An antibody Fv against a Brevundimonas DUF3297 family protein

The starting design was a 228-residue antibody Fv, made of a heavy (VH) and a light (VL) variable domain, set against a DUF3297 family protein from Brevundimonas. All structures and binding effects here were predicted by a model, and experiments might show something different.

Target sequence: MTDTLPDRLSVDPDSPFHDAEVLTRDIGVRFKGEEKTNVEEYCVSEGWVRLAVGKRVDRRGKALTVKLQGPVEPYFKQA

Starting design: VH: EVQLQQSGAELVRAGSSVKMSCKASGYTFSNKEINWVKQRPGQGLEWIGYIYADNGDTKYNEKFKGKTTLTVDKSSSTAYMQLRSLTSEDSAVYFCARLPWFSPLSLLQYWGQGTTLTVSS VL: DISMTQGTSSLSARLGDRVTISCRASQDVINRVNWYQQKPDGTVSLLIYYSKHLLSGVPSRFSGSGSGTDYSLTISTLEQEDIATYFCQQYLYDTQTFGGGTKLEIK

Predicted complex (target, then binder):
């Protein structure tokens, strides 16, 4: 069991950055200091998040996202 | 710990309505959807719909449109499901659940303990 | 609407047997299939997501397979605690459909 969050994490099972062990823990992401509740992927070192556009998906069932540049702080949420 | 605590068993007359609750604790309620699932005795699971706690947006299984209304109260972290015009076919256990359908950065899933509804004639 | 059909509603097997439970979708669901276990006490939990990904903490004797319209859940070596009903579920778009379930019993 890891006690640190990875630099990059994706909920997309097809991504090489998908990590089921981490994703079964309650985590949050702050972007530019604000909690973002629709993050599908983040990268701390490159400074970006991918945010879901509602519950919309493409023809392959993948979430539609927009990518935003800025400071990213993932964290484990308290129980 | 994350919990979905459902209201107690209901015995109601056919033709009436019932409203059951699902109280969430241990996570941020306003950024998650709550799903509702029906299970008749000895039968399978049937998805009713979801409500997004943040803004109250809903999606219903077409079979349950007109039968059900989903609502949320963010201040109490509680989701509600109302069933109307009850018949014996509505007798079932009803679950509320966090399902892992592409929830933002989470594979967490939690099921409530179920609310048993018995509809008498 | 996308329907999910589990052709076997009840299945008996011996401890140690290899058990396979099938699920067929009415259209290609592009691996958007979850498998759930419902214990006799009513408790429901996720086992497999995205057709073949094992959730952390689920015993490795469980596996998922399939593509297109045909999906299956396999228990390589049946154990007593695996007595349960197993449901497949599609989640291709923003609607969801469960299969009718397969009740697994030890004979």
């Amino acid at each position: 069991m890891t006690d640190t969050l990875p630099d990059r994490l994706s909920v997309d099972p097809d991504s090489p950055f998908h990590d089921a062990e981490v994703l079964t823990r309650d985590i949050g992401v702050r972007f530019k200091g604000e909690e973002k509740t629709n993050v599908e992927e983040y990268c701390v070192s490159e400074g970006w998040v991918r945010l879901a556009v509602g519950k919309r998906v493409d023809r392959r069932g993948k979430a539609l996202t927009v990518k935003l540049q800025g400071p990213v702080e993932p964290y484990f949420k308290q129980a | 710990e994350v919990q979905l605590q459902q209201s107690g068993a209901e015995l109601v007359r056919a033709g009436s309505s019932v409203k059951m609750s699902c109280k969430a604790s241990g996570y941020t309620f306003s950024n998650k959807e709550i799903n509702w699932v029906k299970q008749r005795p000895g039968q399978g699971l049937e998805w009713i719909g979801y409500i997004y706690a943040d803004n109250g947006d809903t999606k219903y299984n077409e079979k349950f449109k007109g039968k059900t209304t989903l609502t949320v109260d963010k201040s109490s972290s509680t989701a509600y499901m109302q069933l109307r015009s009850l018949t014996s076919e509505d007798s079932a256990v009803y679950f509320c659940a966090r399902l892992p359908w592409f929830s933002p950065l989470s594979l967490l899933q939690y099921w409530g303990q179920g609310t048993t509804l018995t509809v008498s004639s | 609407d996308i329907s999910m059909t589990q052709g076997t509603s009840s299945l008996s097997a011996r401890l140690g047997d290899r058990v396979t439970i099938s699920c067929r979708a009415s259209q290609d669901v592009i691996n958007r299939v979850n498998w759930y276990q419902q214990k006799p006490d009513g408790t429901v939990s996720l086992l497999i997501y995205y057709s073949k990904h094992l959730l952390s903490g689920v015993p490795s004797r469980f596996s998922g397979s399939g593509s297109g319209t045909d999906y299956s859940l396999t228990i390589s070596t049946l154990e007593q605690e695996d007595i349960a009903t197993y449901f497949c579920q599609q989640y291709l778009y923003d609607t969801q459909t469960f299969g009718g379930g397969t009740k697994l019993e030890i004979k």

Residues are numbered sequentially along each chain, not by an antibody scheme. At the start, CDR-H3 placed VH Leu105 in a largely hydrophobic pocket lined by target Leu9, Leu23, Ile27, Val39 and Tyr42. VL Tyr49 and Tyr50 lay against the target loop around Pro13, while CDR-L1 met target Arg60 and Gly61. Each new design was made from, and compared with, the best one so far, called the working design.

1. VL Leu92Tyr enlarged a CDR-L3 residue that only grazed target Val57 and Gly61. The design ranked worse and was dropped. It could not be placed reliably on the target, so crowding by the larger ring is only a possible explanation.

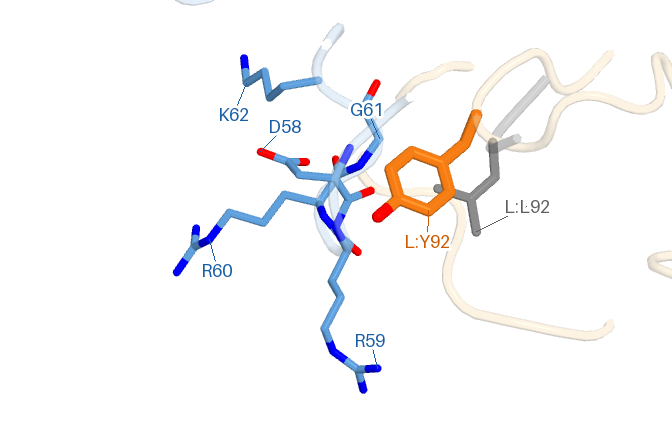
VL Leu92Tyr is overlaid on the earlier pose near target Arg60 and Gly61, with the old side chain gray, the new one orange and target residues blue. Throughout, dashed lines are the polar contacts of just the one model drawn; some don't hold up in repeat predictions, and the text doesn't count them.

2. VH Leu105Val shortened the pocket residue, and VL Tyr50Ile replaced a ring that rested on target Pro13 and hydrogen-bonded to Asp14. Together they were predicted to destabilize the complex greatly, and neither was kept. No dependable pose emerged. Valine may have underfilled the pocket, and isoleucine had no hydroxyl to offer target Asp14.

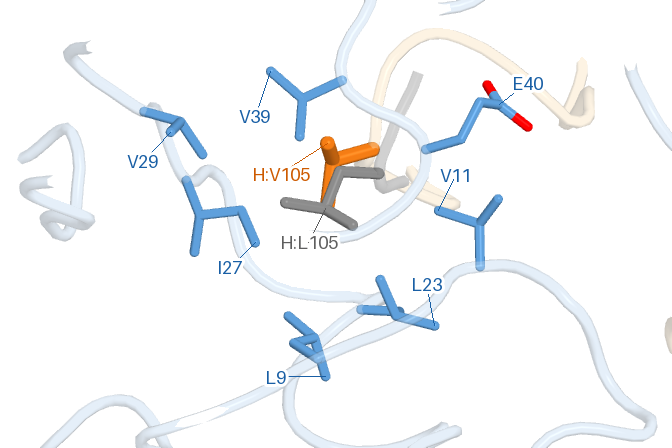
VH Leu105Val is shown among target Leu9, Leu23, Ile27 and Val39.

3. VL Tyr49Met changed a framework residue that contacted target Pro13 and Ala20 and hydrogen-bonded to His18, while VL Tyr93Trp enlarged a ring lying against target Val57. The pair ranked worse and was discarded. Its pose was uncertain, though losing the ring and hydroxyl of VL Tyr49 was one plausible cost.

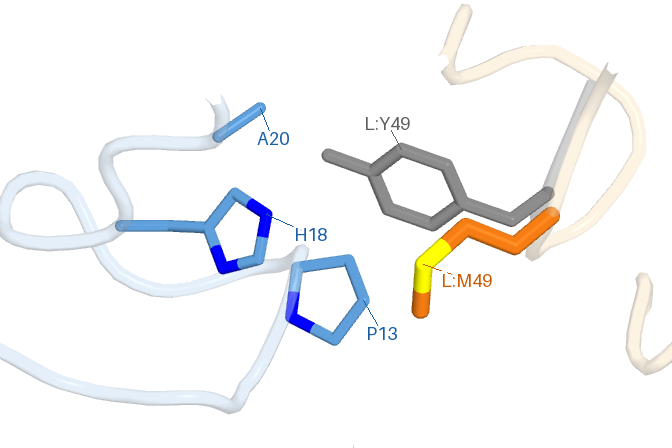
VL Tyr49Met is overlaid on the earlier pose beside target Pro13, His18 and Ala20.

4. VL Tyr50Leu replaced the partner of target Pro13 and Asp14, and VL Asp94Leu removed a negative charge in slight contact with target Lys55. This design ranked far worse and was set aside. The model found no convincing placement. Both mutations put hydrocarbon near a charged target residue, so either could have been responsible.

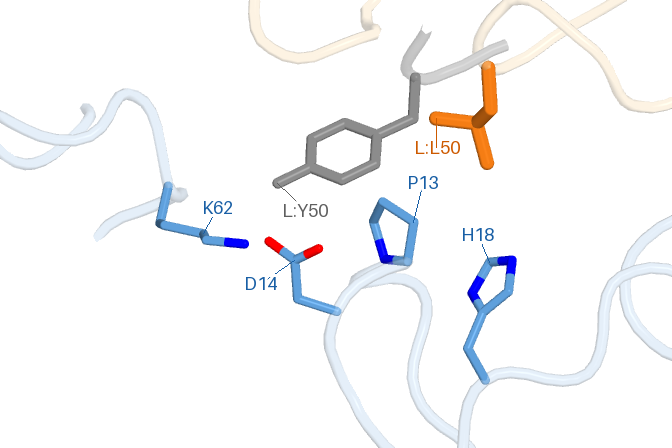
VL Tyr50Leu is shown with target Pro13, Asp14, His18 and Lys62.

5. VH Leu105Arg put a long, charged side chain in place of the leucine that filled the pocket and shared a backbone hydrogen bond with target Val39. It was predicted to stabilize the complex and became the working design. The pose shifted: VH Arg105 lay outside the pocket, against target Val57, and hydrogen-bonded to the Gly61 backbone. VH Phe102 now occupied the pocket, and target Asp26 gained a salt bridge with VH Arg98 and a hydrogen bond from the VH Trp101 backbone. Some contacts of VH Pro104 and Leu107 were lost. The benefit probably came from the whole rearrangement, more than from the arginine's own contacts.

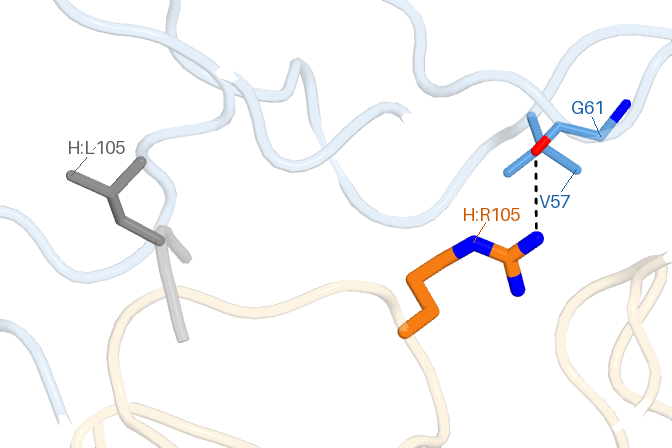
VH Leu105Arg is shown near target Val57 and Gly61, with the old binder overlaid on the new pose.

6. VH Ser103Asn enlarged a residue that brushed target Val11. It ranked worse and was not retained. Asparagine made the same slight contact, but VH Phe102 lost target Ser10, VH Tyr50 lost target Lys55, and VH Arg105 traded its bond to target Gly61 for a salt bridge with Glu40. The mutation may have disturbed how the loop sat.

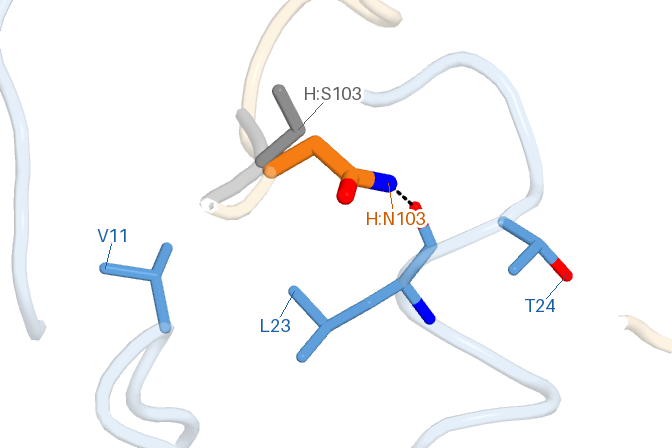
VH Ser103Asn is shown with target Val11, Leu23 and Thr24.

7. VL Ser56Gly removed a small side chain that scarcely reached target Thr24. The ranking was essentially unchanged, so serine stayed. Glycine was equally peripheral, and new contacts elsewhere, including a hydrogen bond from VH Asn31 to target Thr37, brought no clear benefit.

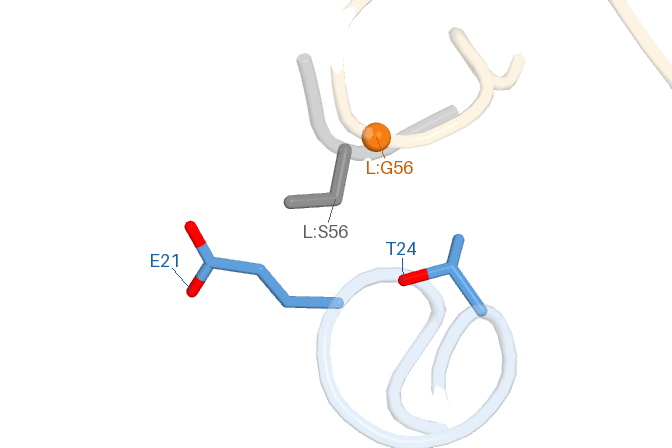
VL Ser56Gly is shown beside target Glu21 and Thr24.

8. VH Trp101Lys replaced a ring lying against target Glu35 and Lys77. With it, VL Arg32Asp reversed the charge of a residue that hydrogen-bonded to the target Arg60 backbone, close to Lys62. The pair was predicted to destabilize the complex severely and was dropped. No reliable pose was obtained. Losing the broad indole surface may have mattered, but the two effects could not be separated.

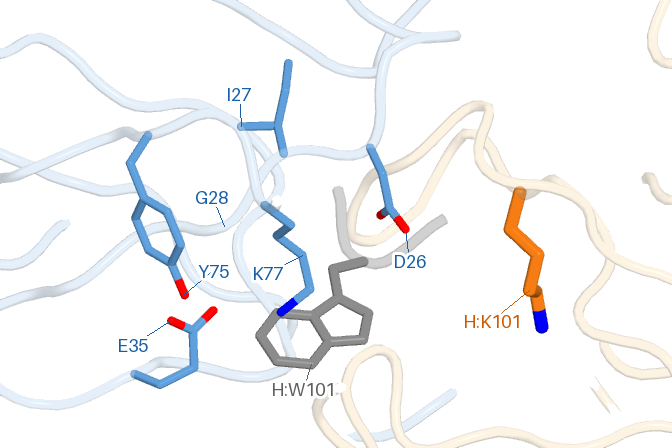
VH Trp101Lys is overlaid on the earlier pose near target Asp26, Glu35 and Lys77.

9. VH Phe102Val shrank the pocket's occupant, and VL Tyr50Glu replaced the tyrosine bonded to target Asp14. The result ranked far worse, leaving the working design as it was. Valine made no lasting target contact, while glutamate still touched target Pro13 but lost the hydrogen bond. An underfilled pocket and repulsion from target Asp14 were both likely costs.

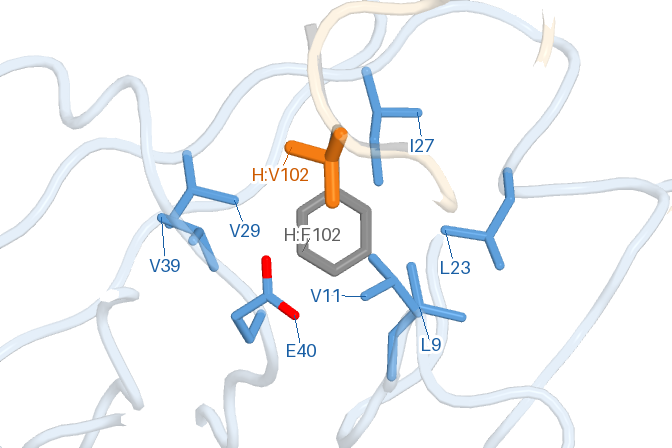
VH Phe102Val is shown among target Leu9, Val11, Leu23, Ile27 and Val39.

10. VH Pro100Arg changed a CDR-H3 residue resting against target Asp26. It was predicted to destabilize the complex and was rejected. The arginine spread across target Thr24, Arg25 and Asp26 and hydrogen-bonded to the Thr24 backbone. However, VH Gln109 lost its own bond to that backbone, and VH Arg98 lost its salt bridge. The added contacts seem to have displaced more valuable ones.

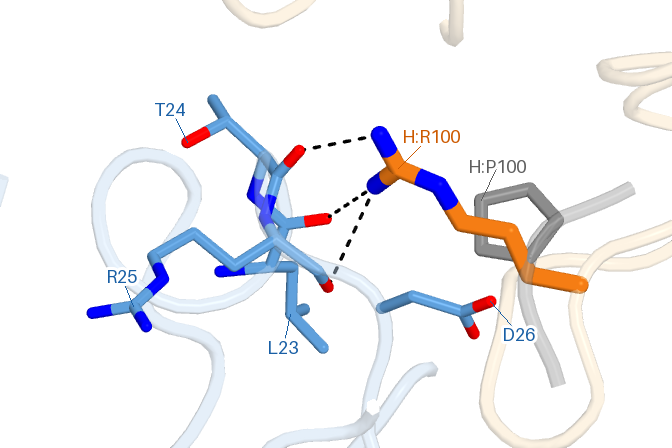
VH Pro100Arg is shown with target Thr24, Arg25 and Asp26.

11. VH Phe102Met exchanged the ring in the pocket, which touched target Leu9, Leu23, Ile27, Val39 and their neighbours, for a flexible hydrophobic chain. This design ranked better and was carried forward. Methionine reached fewer residues but kept most of the hydrophobic ones, and its backbone hydrogen-bonded to that of target Ile27. Its flexibility may have allowed a more comfortable fit.

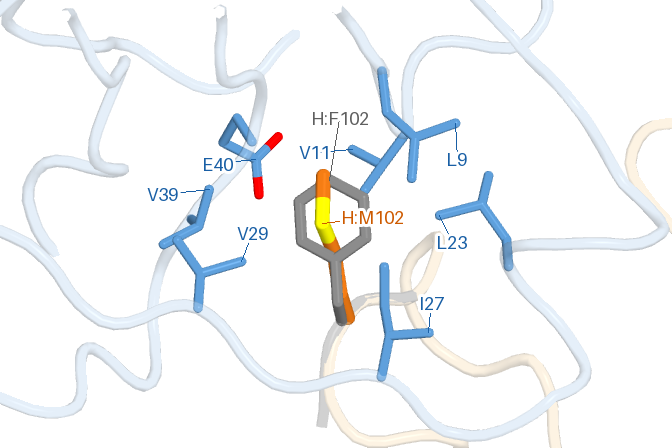
VH Phe102Met is shown among target Leu9, Val11, Leu23, Ile27 and Val39.

12. VL Leu54Ile altered a CDR-L2 residue with no persistent target contact. Predicted stability stayed about level, and leucine was retained. Isoleucine did not engage the target either, which probably explains the indifference.

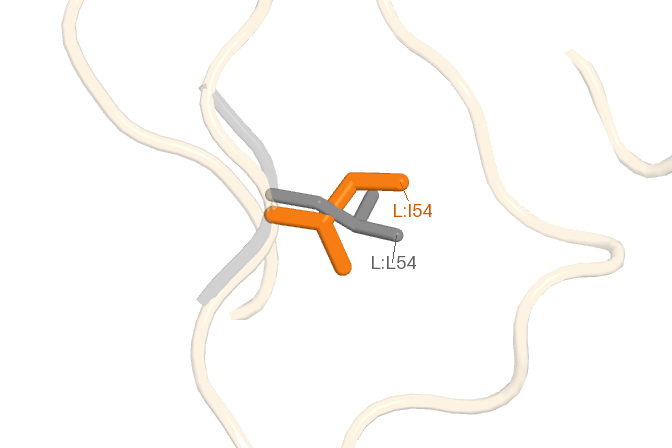
VL Leu54Ile is shown with no target residue close enough to draw.

13. VH Tyr27Phe removed the hydroxyl from a residue that skimmed target Lys77 and Gln78. It ranked about the same and was not adopted. Phenylalanine had no consistent target contact, suggesting that this edge of the interface contributed little.

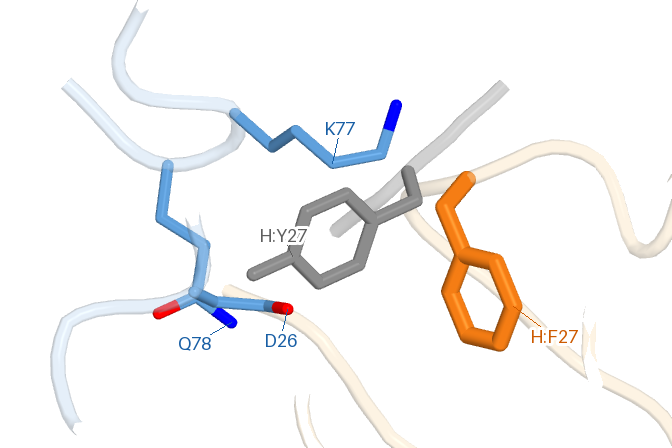
VH Tyr27Phe is shown near target Asp26, Lys77 and Gln78.

14. VH Arg105Met removed the charge from the residue beside target Val57, and VL Ile30Tyr enlarged one touching target Arg60. The combination ranked far worse and was abandoned. VL Tyr30 gained a hydrogen bond to target Arg59, but the pose shifted toward the starting arrangement, with VH Met105 at the pocket. VH Arg98 and Trp101 lost their bonds to target Asp26. A hydrophobic residue at VH 105 may compete with VH 102 for the pocket, although the VL mutation could also have contributed.

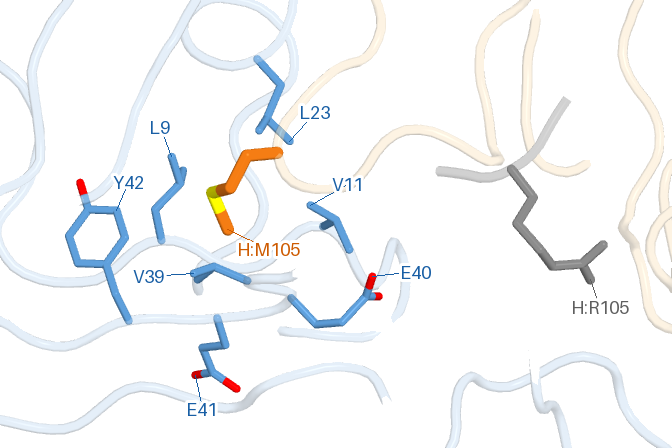
VH Arg105Met is shown near target Leu9, Val11, Val39 and Tyr42, with the old binder overlaid on the new pose.

15. VH Asp54Glu lengthened a CDR-H2 residue in marginal contact with target Thr37. The ranking hardly moved, and aspartate stayed. Glutamate found no stable partner, and the loss of a hydrogen bond from VL Arg32 to the target Gly61 backbone carried no evident penalty.

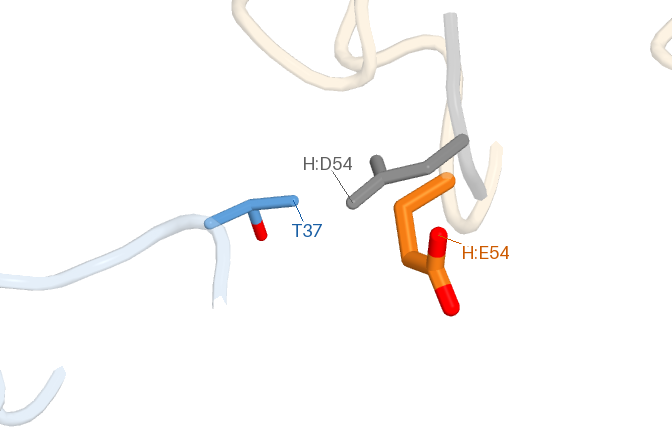
VH Asp54Glu is shown beside target Thr37.

16. VL Arg32Asn replaced the arginine that bonded to the backbones of target Arg60 and Gly61 near Lys62, and VL Leu55Gln replaced a leucine lying against target Thr24. The pair was predicted to stabilize the complex, and both mutations entered the working design. VL Asn32 kept the bond to target Arg60, while VL Gln55 only grazed Thr24. VH Tyr50, Trp101 and Pro104 gained contacts, though VH Met102 lost its backbone bond. Relief of repulsion from target Lys62 is a plausible reason, but neither mutation was tested alone.

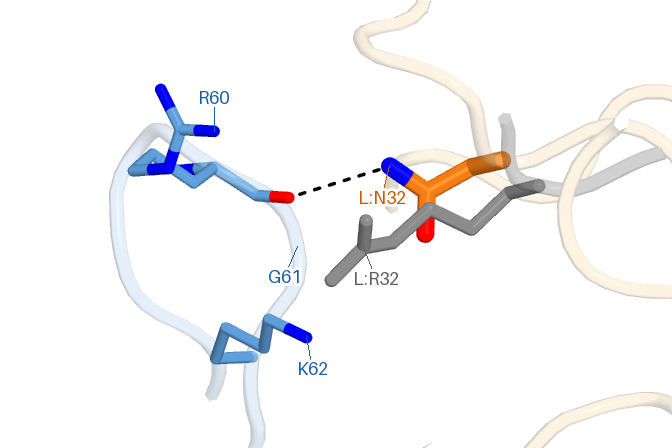
VL Arg32Asn is shown with target Arg60, Gly61 and Lys62.

17. VL Tyr49Trp and VL Tyr50Asn changed both tyrosines against target Pro13, the first hydrogen-bonded to target His18 and the second to Asp14 and Lys62. This design ranked far worse and was not kept. Tryptophan still touched target Pro13 and His18, but asparagine hardly reached Pro13, and the tyrosines' hydrogen bonds were gone. Those losses probably outweighed the contacts gained elsewhere.

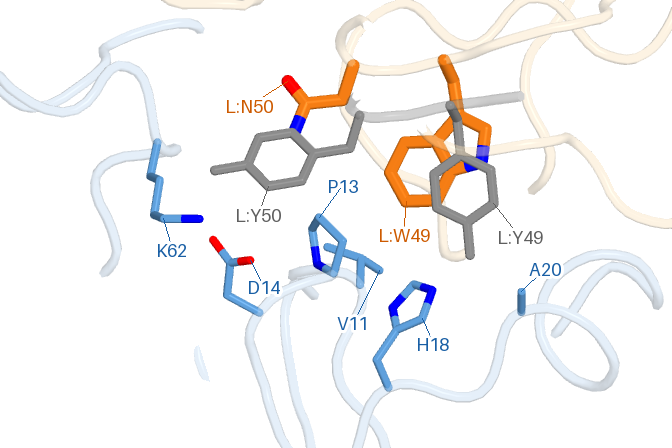
VL Tyr49Trp and Tyr50Asn are shown with target Pro13, Asp14, His18 and Lys62.

Design 16 was the best overall and ranked far better than the start, with a confidently predicted interface. It carried VH Leu105Arg, VH Phe102Met, VL Arg32Asn and VL Leu55Gln.

Final design: VH: EVQLQQSGAELVRAGSSVKMSCKASGYTFSNKEINWVKQRPGQGLEWIGYIYADNGDTKYNEKFKGKTTLTVDKSSSTAYMQLRSLTSEDSAVYFCARLPWMSPRSLLQYWGQGTTLTVSS VL: DISMTQGTSSLSARLGDRVTISCRASQDVINNVNWYQQKPDGTVSLLIYYSKHLQSGVPSRFSGSGSGTDYSLTISTLEQEDIATYFCQQYLYDTQTFGGGTKLEIK

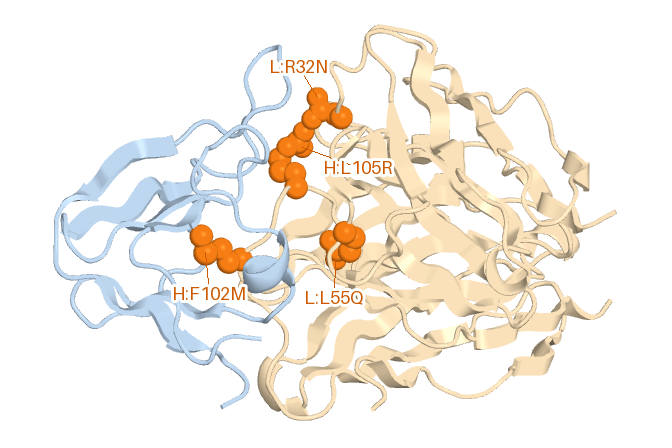
The whole final complex is shown with the target pale blue, the binder pale orange and the side chains that differ from the start as orange spheres.

The predictions favored a hydrophobic side chain at VH 102 long enough to reach into the target's pocket around Leu9, Leu23, Ile27 and Val39, with methionine ahead of phenylalanine. They favored arginine at VH 105, outside the pocket beside target Val57 and Gly61. In that pose, the positive charge of VH Arg98 and the backbone of VH Trp101 engaged target Asp26, the tryptophan lay against target Glu35 and Lys77, and VH Gln109 and Tyr110 bonded to the target Thr24 backbone.

On VL, the predictions favored tyrosines at 49 and 50, offering rings to target Pro13 and hydrogen bonds to His18 and Asp14. Every design that replaced either ranked worse, though each carried two mutations. A neutral hydrogen-bonding residue at VL 32, near the target's basic Arg60 and Lys62, was favored in company with VL Gln55. The predictions argued against enlarging VH 100, VH 103 or VL 92 in the ways tried and, on the weaker evidence of paired mutations, against shrinking VH 102, replacing VH Trp101 or making VH 105 hydrophobic again.